# Substitutions in a minibinder against NAD kinase

The starting design was an 82-residue minibinder, modelled with its strands lying against NAD kinase, the enzyme that phosphorylates NAD. All structures and outcomes described here came from prediction, and none from experiment.

Target sequence: MPVDLHPLRMRARTVTGEMAESYGVNEVSVFRETRQAAHLAIDIDGVCRMPELVCDGVLVATPAGSTAYNLSAHGPIIPLGANLLALTPISPFRPRRWRGALLPSRTRFRIRVLDPDKRPVSAVADFTEVRDVVEVEVWEDRTVSFRLLFDPEHNLEERILKEQFIP

Starting binder sequence: MKFRVELDNGAKVEVNLKDLDRMNVLVKDDSGRLLHLMNTDKPPEEVEEEARKLIERYGVPEVEIFYIFKDKTVKKRVLRKQ

Structure prediction before any mutation:
Amino acid sequence: MPVDLHPLRMRARTVTGEMAESYGVNEVSVFRETRQAAHLAIDIDGVCRMPELVCDGVLVATPAGSTAYNLSAHGPIIPLGANLLALTPISPFRPRRWRGALLPSRTRFRIRVLDPDKRPVSAVADFTEVRDVVEVEVWEDRTVSFRLLFDPEHNLEERILKEQFIP
Amino acid sequence: MKFRVELDNGAKVEVNLKDLDRMNVLVKDDSGRLLHLMNTDKPPEEVEEEARKLIERYGVPEVEIFYIFKDKTVKKRVLRKQ
């Protein structure tokens, strides 16, 4: 059965006030640029729910992307069609026990960079990087869709697969 | 210890507590916007009781409980107003 999938839209504002937009099929992430940790605040649907996250970064993952960077960051695997997004911290230091959340697919995220001059952060949507961001908005763009096709001739179950990397 | 849940499709399953990492409770309005989020590792029985209070507090017909397991898999339960 085909499942309609929607990418994430990223809108990032830089320290100079410039705006950039891009799409992320798997995830949108923000990550520290230097050896100093990122300090982030996260608003969920306009409400600040994480006032200070000290970390290497944070990502918002789609169900299709939940087995990529999200899984490597110890986020949960989301079944296709589950109408969820994963908000997953990357190497969180504070709060020590926060391991992210699952949120409705309609959720709008705003990731705000605290102290961006001292603790610069880059935003990445798939292959697009925006450096020195102060604010990143992320939401599922439901006006764009793509479809995973299931191959019935081989009776293959197309699922987000866990891969073990064995050197 | 195990507990029973009814999945979104109506199936009833047993969930082993030692495999459970945490639970994510979502309270949404009828347009799907988030009203309340609870992410907790409290015992499932306490979480269910708190979730029923959220139904009453927000006046919603249901809330969603996501059981997140140590192997990173997720199972959904819909808790409806009684």

The binder's third strand met the target's R99–P104 stretch. Binder D21 formed a salt bridge with R99, R22 and N24 hydrogen-bonded to the target backbone, and L26 and K28 rested on P104. Binder L37 touched target A101, F66 touched L84, and I68 and V74 lay against L102. At the edges, binder K72 met the target's L71–I77 region, while S31 and L34 made backbone hydrogen bonds to R106 and D45.

Each mutant was built from, and compared with, the best design so far, called the incumbent.

## V to I at position 74

With V to I at position 74, predicted binding improved. In the binder's sixth strand, valine had touched target L102; isoleucine kept that contact and also reached P79. Its extra carbon probably filled nonpolar space while preserving the branched shape that suits strands. Elsewhere, binder L37 gained target L103, and binder N39 hydrogen-bonded to the backbone of G100. This mutant became the incumbent.

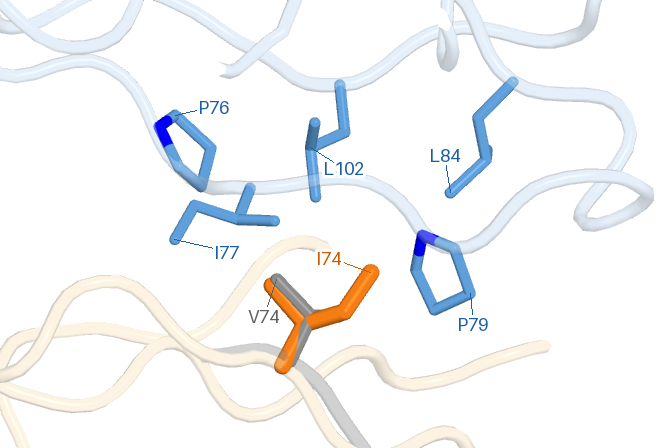
V to I at position 74 near P76, I77, P79, L84 and L102, with the old side chain gray, the new one orange and target residues blue. Throughout, dashed lines are the polar contacts of just the one model drawn; a bond that most other predictions lack is treated as absent in the text.

## N to K at position 24 and K to I at position 72

N to K at position 24 and K to I at position 72 together weakened predicted binding greatly. Binder N24 had hydrogen-bonded to the backbone of target L102, and binder K72 had lain along L71, H74 and I77. The mutant had no reliable pose, and neither substitution could be blamed individually.

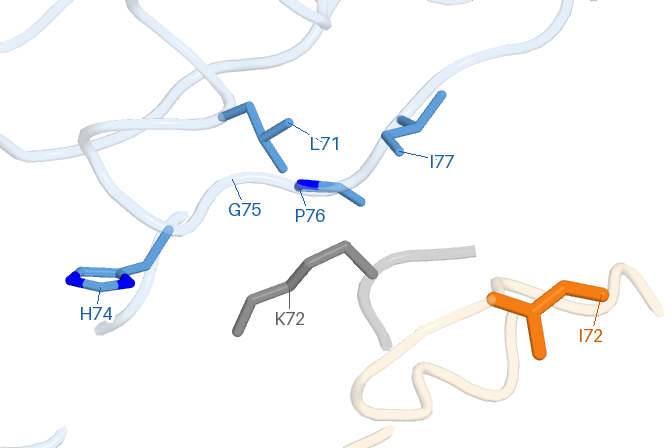
K to I at position 72, overlaid on the earlier pose beside target L71 and H74–I77.

## N to H at position 24 and H to P at position 36

N to H at position 24 with H to P at position 36 rendered the binder far less sticky in the prediction. Its placement became uncertain. Binder H36 had only grazed target R49, but proline lacks a backbone NH and could have disrupted the fourth strand. Losing the N24 amide was another possible cause.

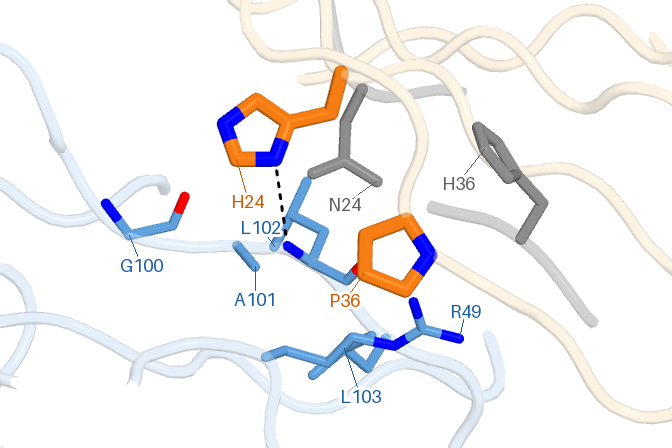
N to H at position 24 and H to P at position 36, with target R49 and G100–L103.

## G to I at position 32

Next, G to I at position 32 was examined. Predicted binding was sharply diminished by it. The glycine sat in a binder loop, scarcely touching target P104, so contacts did not explain why the mutant found no dependable pose. The loop may have needed backbone angles that glycine adopts easily and isoleucine resists.

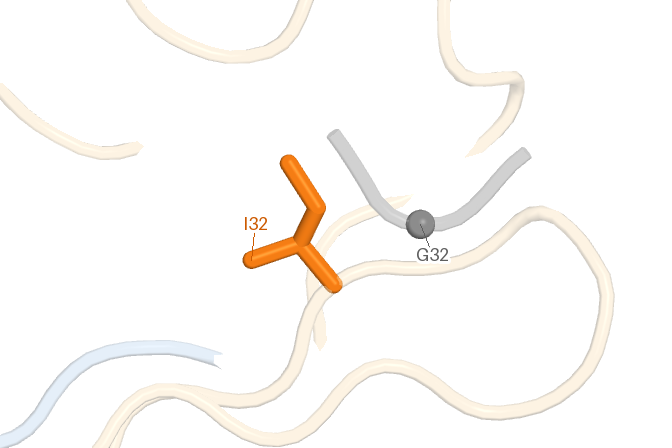
G to I at position 32, overlaid on the earlier pose, with no target residue near enough to draw.

## N to S at position 24

With N to S at position 24, predicted binding weakened severely. No convincing pose emerged. Serine can form hydrogen bonds, but it may have been too short to replace asparagine against target L102 and its backbone. Alongside the lysine and histidine mutants, this isolated change suggested that both the reach and the shape of the amide mattered.

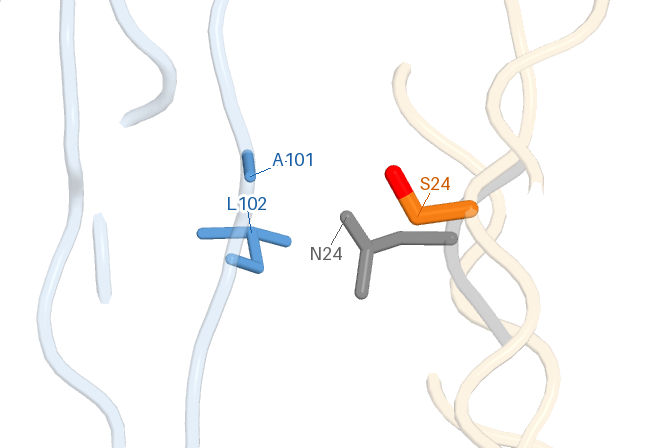
N to S at position 24, beside target A101 and L102.

## R to Q at position 22 and L to Q at position 34

R to Q at position 22 plus L to Q at position 34 weakened modelled binding drastically. Glutamine removed the positive charge that binder R22 had held near target R99, but it also replaced the greasy loop residue L34, which in the incumbent leaned on target P104. With the pose unresolved, the two effects could not be separated.

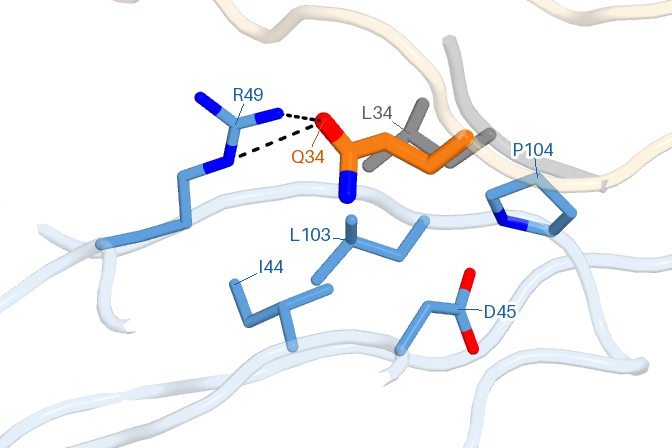
L to Q at position 34, with target I44, D45, R49, L103 and P104.

## L to A at position 37

L to A at position 37 left the binder much less sticky toward the target in the model. From the fourth strand, leucine had covered target A101 and L103, whereas alanine only brushed L103. Trimming the side chain probably left that hydrophobic patch poorly filled.

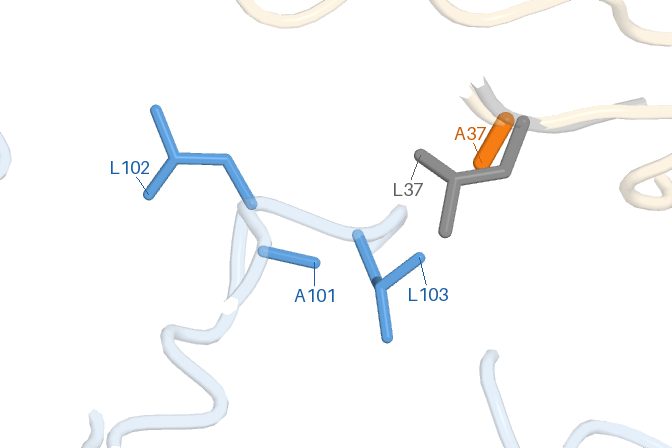
L to A at position 37, facing target A101, L102 and L103.

## D to H at position 21

The next mutant carried D to H at position 21. Predicted binding was greatly reduced by it. Binder D21 had paired with target R99, and the mutant could not be placed with confidence. Histidine offers no negative charge, so loss of the salt bridge was the likely cause.

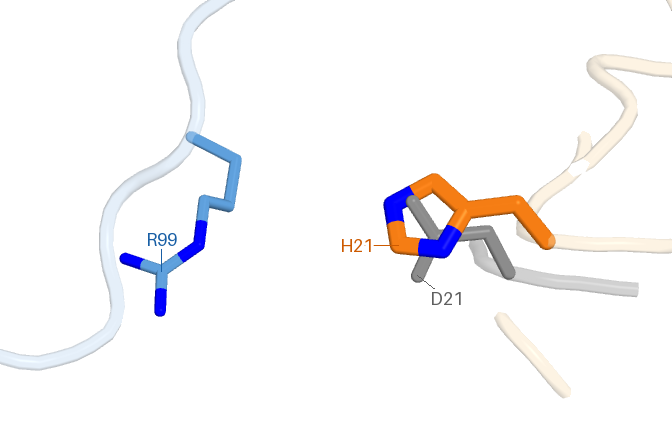
D to H at position 21, near target R99.

## K to V at position 72

With K to V at position 72, predicted binding weakened. Valine kept the backbone hydrogen bond and packing with target I77 and touched G75, but no longer reached L71 or H74. Lysine's long, flexible carbon chain apparently served as a packing surface. A regained hydrogen bond from binder R22 to the target's R99 backbone did not make up the difference.

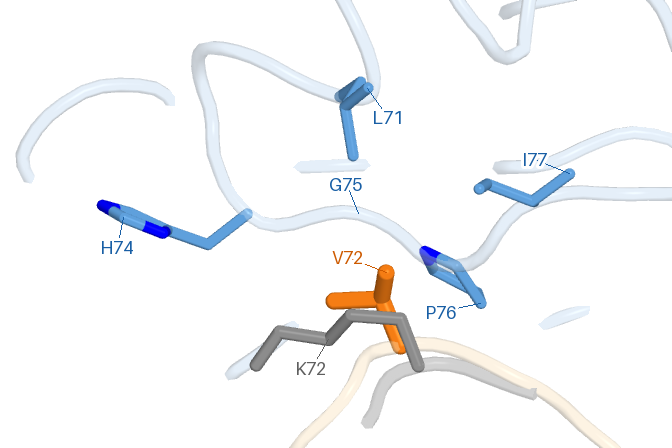
K to V at position 72, beside target L71 and H74–I77.

## L to Y at position 26 and K to Y at position 72

L to Y at position 26 combined with K to Y at position 72 weakened predicted binding heavily. No trustworthy pose remained. Binder L26 had rested on target L103 and P104, where a hydroxyl might be costly to bury, and a rigid ring might not follow the path of binder K72. Either could have been responsible.

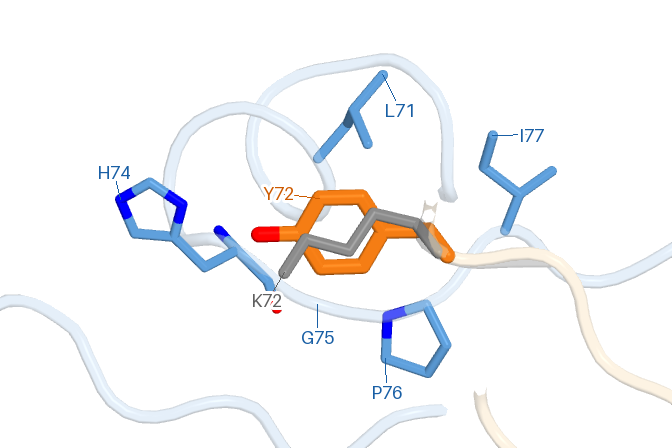
K to Y at position 72, overlaid on the earlier pose beside target L71 and H74–I77.

## R to E at position 33

R to E at position 33 made the modelled binder far less sticky. Both side chains, on a binder loop, made only glancing contact with target D45. Reversing the charge may have introduced repulsion from that aspartate, and binder L37 also lost target L103, but such sparse contacts did not fully explain the drop.

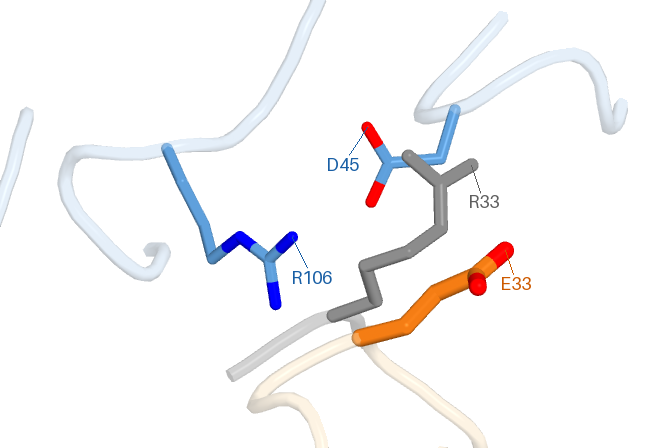
R to E at position 33, with target D45 and R106.

## N to D at position 39

Then N to D at position 39 was examined. Predicted binding was strongly diminished by it. In the binder's fourth strand, asparagine had hydrogen-bonded to the backbone of target G100; aspartate merely skimmed W98, R99 and G100. Binder N24 and L37 lost their packing on L102 and L103, although binder L34 gained a backbone hydrogen bond to R49. A short carboxylate, unable to donate a hydrogen bond, may have unsettled the neighboring contacts.

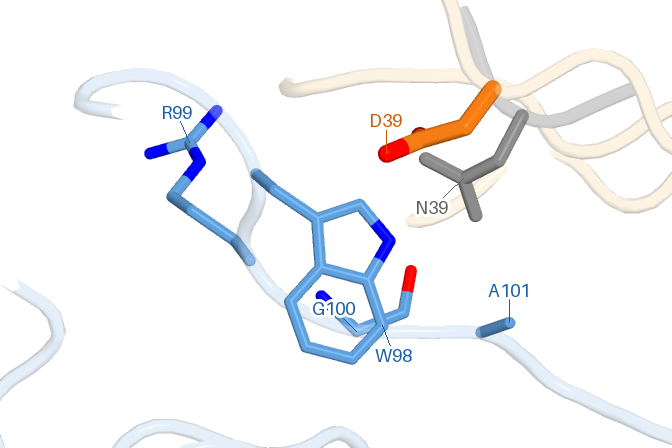
N to D at position 39, near target W98–A101.

## I to F at position 68

With I to F at position 68, expected binding fell steeply. Isoleucine in the binder's fifth strand had fitted against target L102, while phenylalanine yielded no credible pose. Both are hydrophobic, so the ring's bulk or shape was the likelier problem.

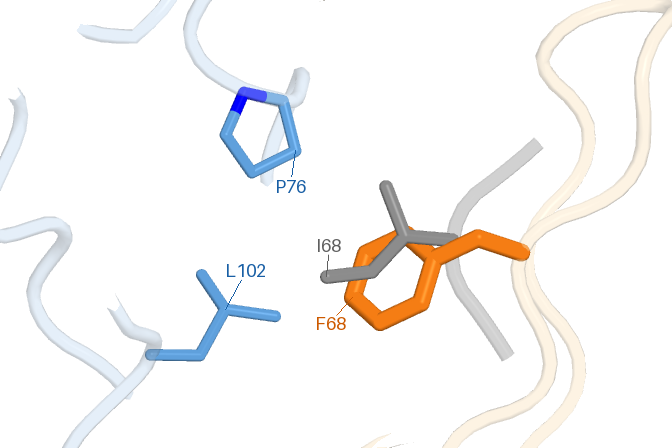
I to F at position 68, overlaid on the earlier pose with target P76 and L102.

## L to Q at position 26

L to Q at position 26 weakened predicted binding substantially. Glutamine still touched target P104 and added a hydrogen bond to the L102 backbone, as binder R22 did to that of R99. However, position 26 lost target L103, and binder L37 lost both A101 and L103. The hydrogen bonds seemed a poor trade for nonpolar packing, and the incumbent still carried only I74.

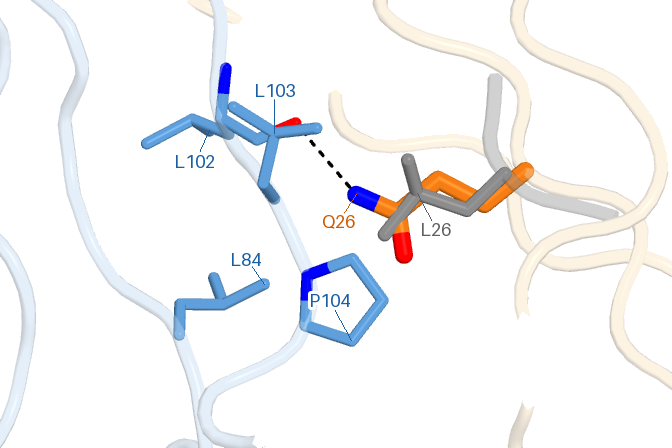
L to Q at position 26, with target L84 and L102–P104.

## R to W at position 22

R to W at position 22 rendered the binder stickier in the prediction. Arginine had put a like charge beside target R99, whereas tryptophan spread across R99, G100 and A101. Since the glutamine double mutant had also removed that charge, the broad ring plausibly contributed beyond relieving repulsion. Binder D41 gained a salt bridge with R99 and binder I68 reached P76, while binder N39 lost its hydrogen bond to G100. This mutant, with W22 and I74, became the incumbent.

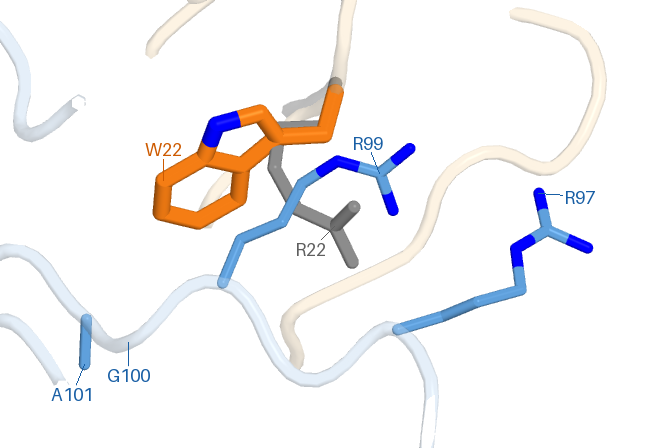
R to W at position 22, with target R97, R99, G100 and A101.

## L to F at position 26 and N to E at position 39

L to F at position 26 was examined together with N to E at position 39. Predicted binding was essentially unaffected. Phenylalanine kept target L103 and P104 and added L84 and L102. Glutamate, longer than the earlier aspartate, hydrogen-bonded to target W98, which asparagine had only grazed. Binder D21, R33 and L34 also gained contacts, yet the richer interface brought no clear benefit. The substitutions may have offset each other, and neither was carried forward.

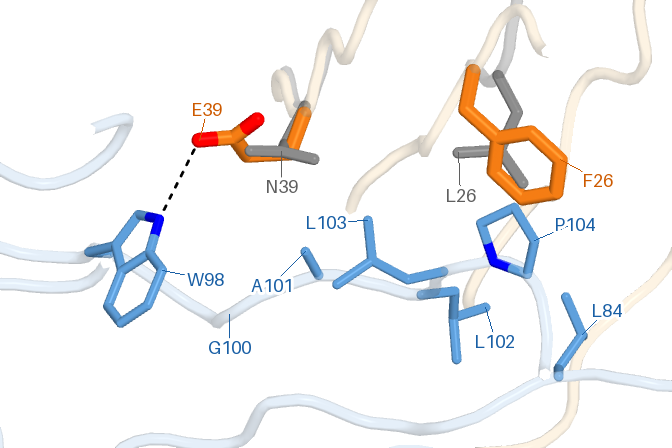
L to F at position 26 and N to E at position 39, with target L84, W98 and G100–P104.

## N to T at position 39 and F to Y at position 66

With N to T at position 39 and F to Y at position 66, predicted binding improved. Threonine settled against target A101, which asparagine had barely reached, perhaps helped by its methyl group. Tyrosine, in the binder's fifth strand, kept phenylalanine's contacts with target L84 and L102. Neither substitution was tested alone, so credit stayed with the pair, and both were kept.

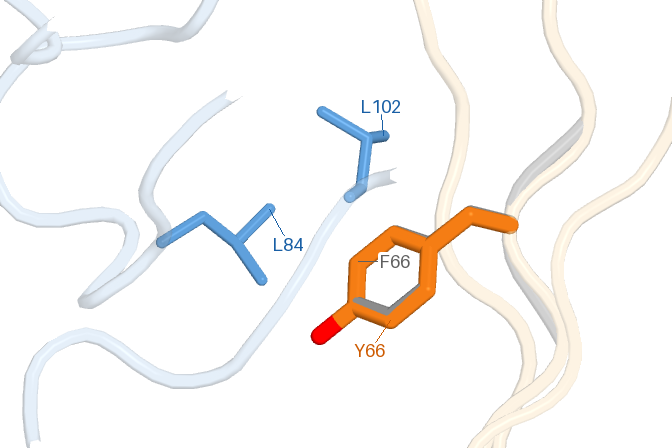
F to Y at position 66, beside target L84 and L102.

## The resulting design

The best design overall carried W22, T39, Y66 and I74. It had a confidently modelled interface and was predicted to bind far better than the start.

Final binder sequence: MKFRVELDNGAKVEVNLKDLDWMNVLVKDDSGRLLHLMTTDKPPEEVEEEARKLIERYGVPEVEIYYIFKDKTIKKRVLRKQ

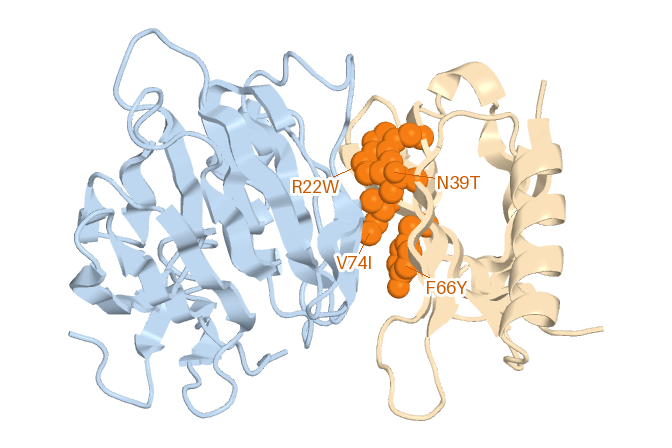
The final complex, with the target pale blue, the binder pale orange and side chains that differ from the start as orange spheres.

## What this target wants from a binder

The predictions favored close nonpolar cover of the target's A101–P104 strand and nearby P76, P79 and L84. Binder L26, L37, I68 and I74 supplied aliphatic side chains, with an aromatic ring at position 66 and a small threonine at 39. Fit appeared to matter as much as hydrophobicity: alanine at 37, phenylalanine at 68 and glutamine at 26 were all strongly disfavored.

Around target R99, the predictions favored acidic partners at binder positions 21 and 41, with tryptophan rather than arginine at 22. They also favored keeping binder N24 for its hydrogen bond to the L102 backbone, and a long side chain such as K72 to reach target L71 and H74. Other changes to avoid were aspartate at binder position 39, isoleucine at 32 and glutamate at 33, the last two showing that even a loop residue with little contact could matter greatly to predicted binding.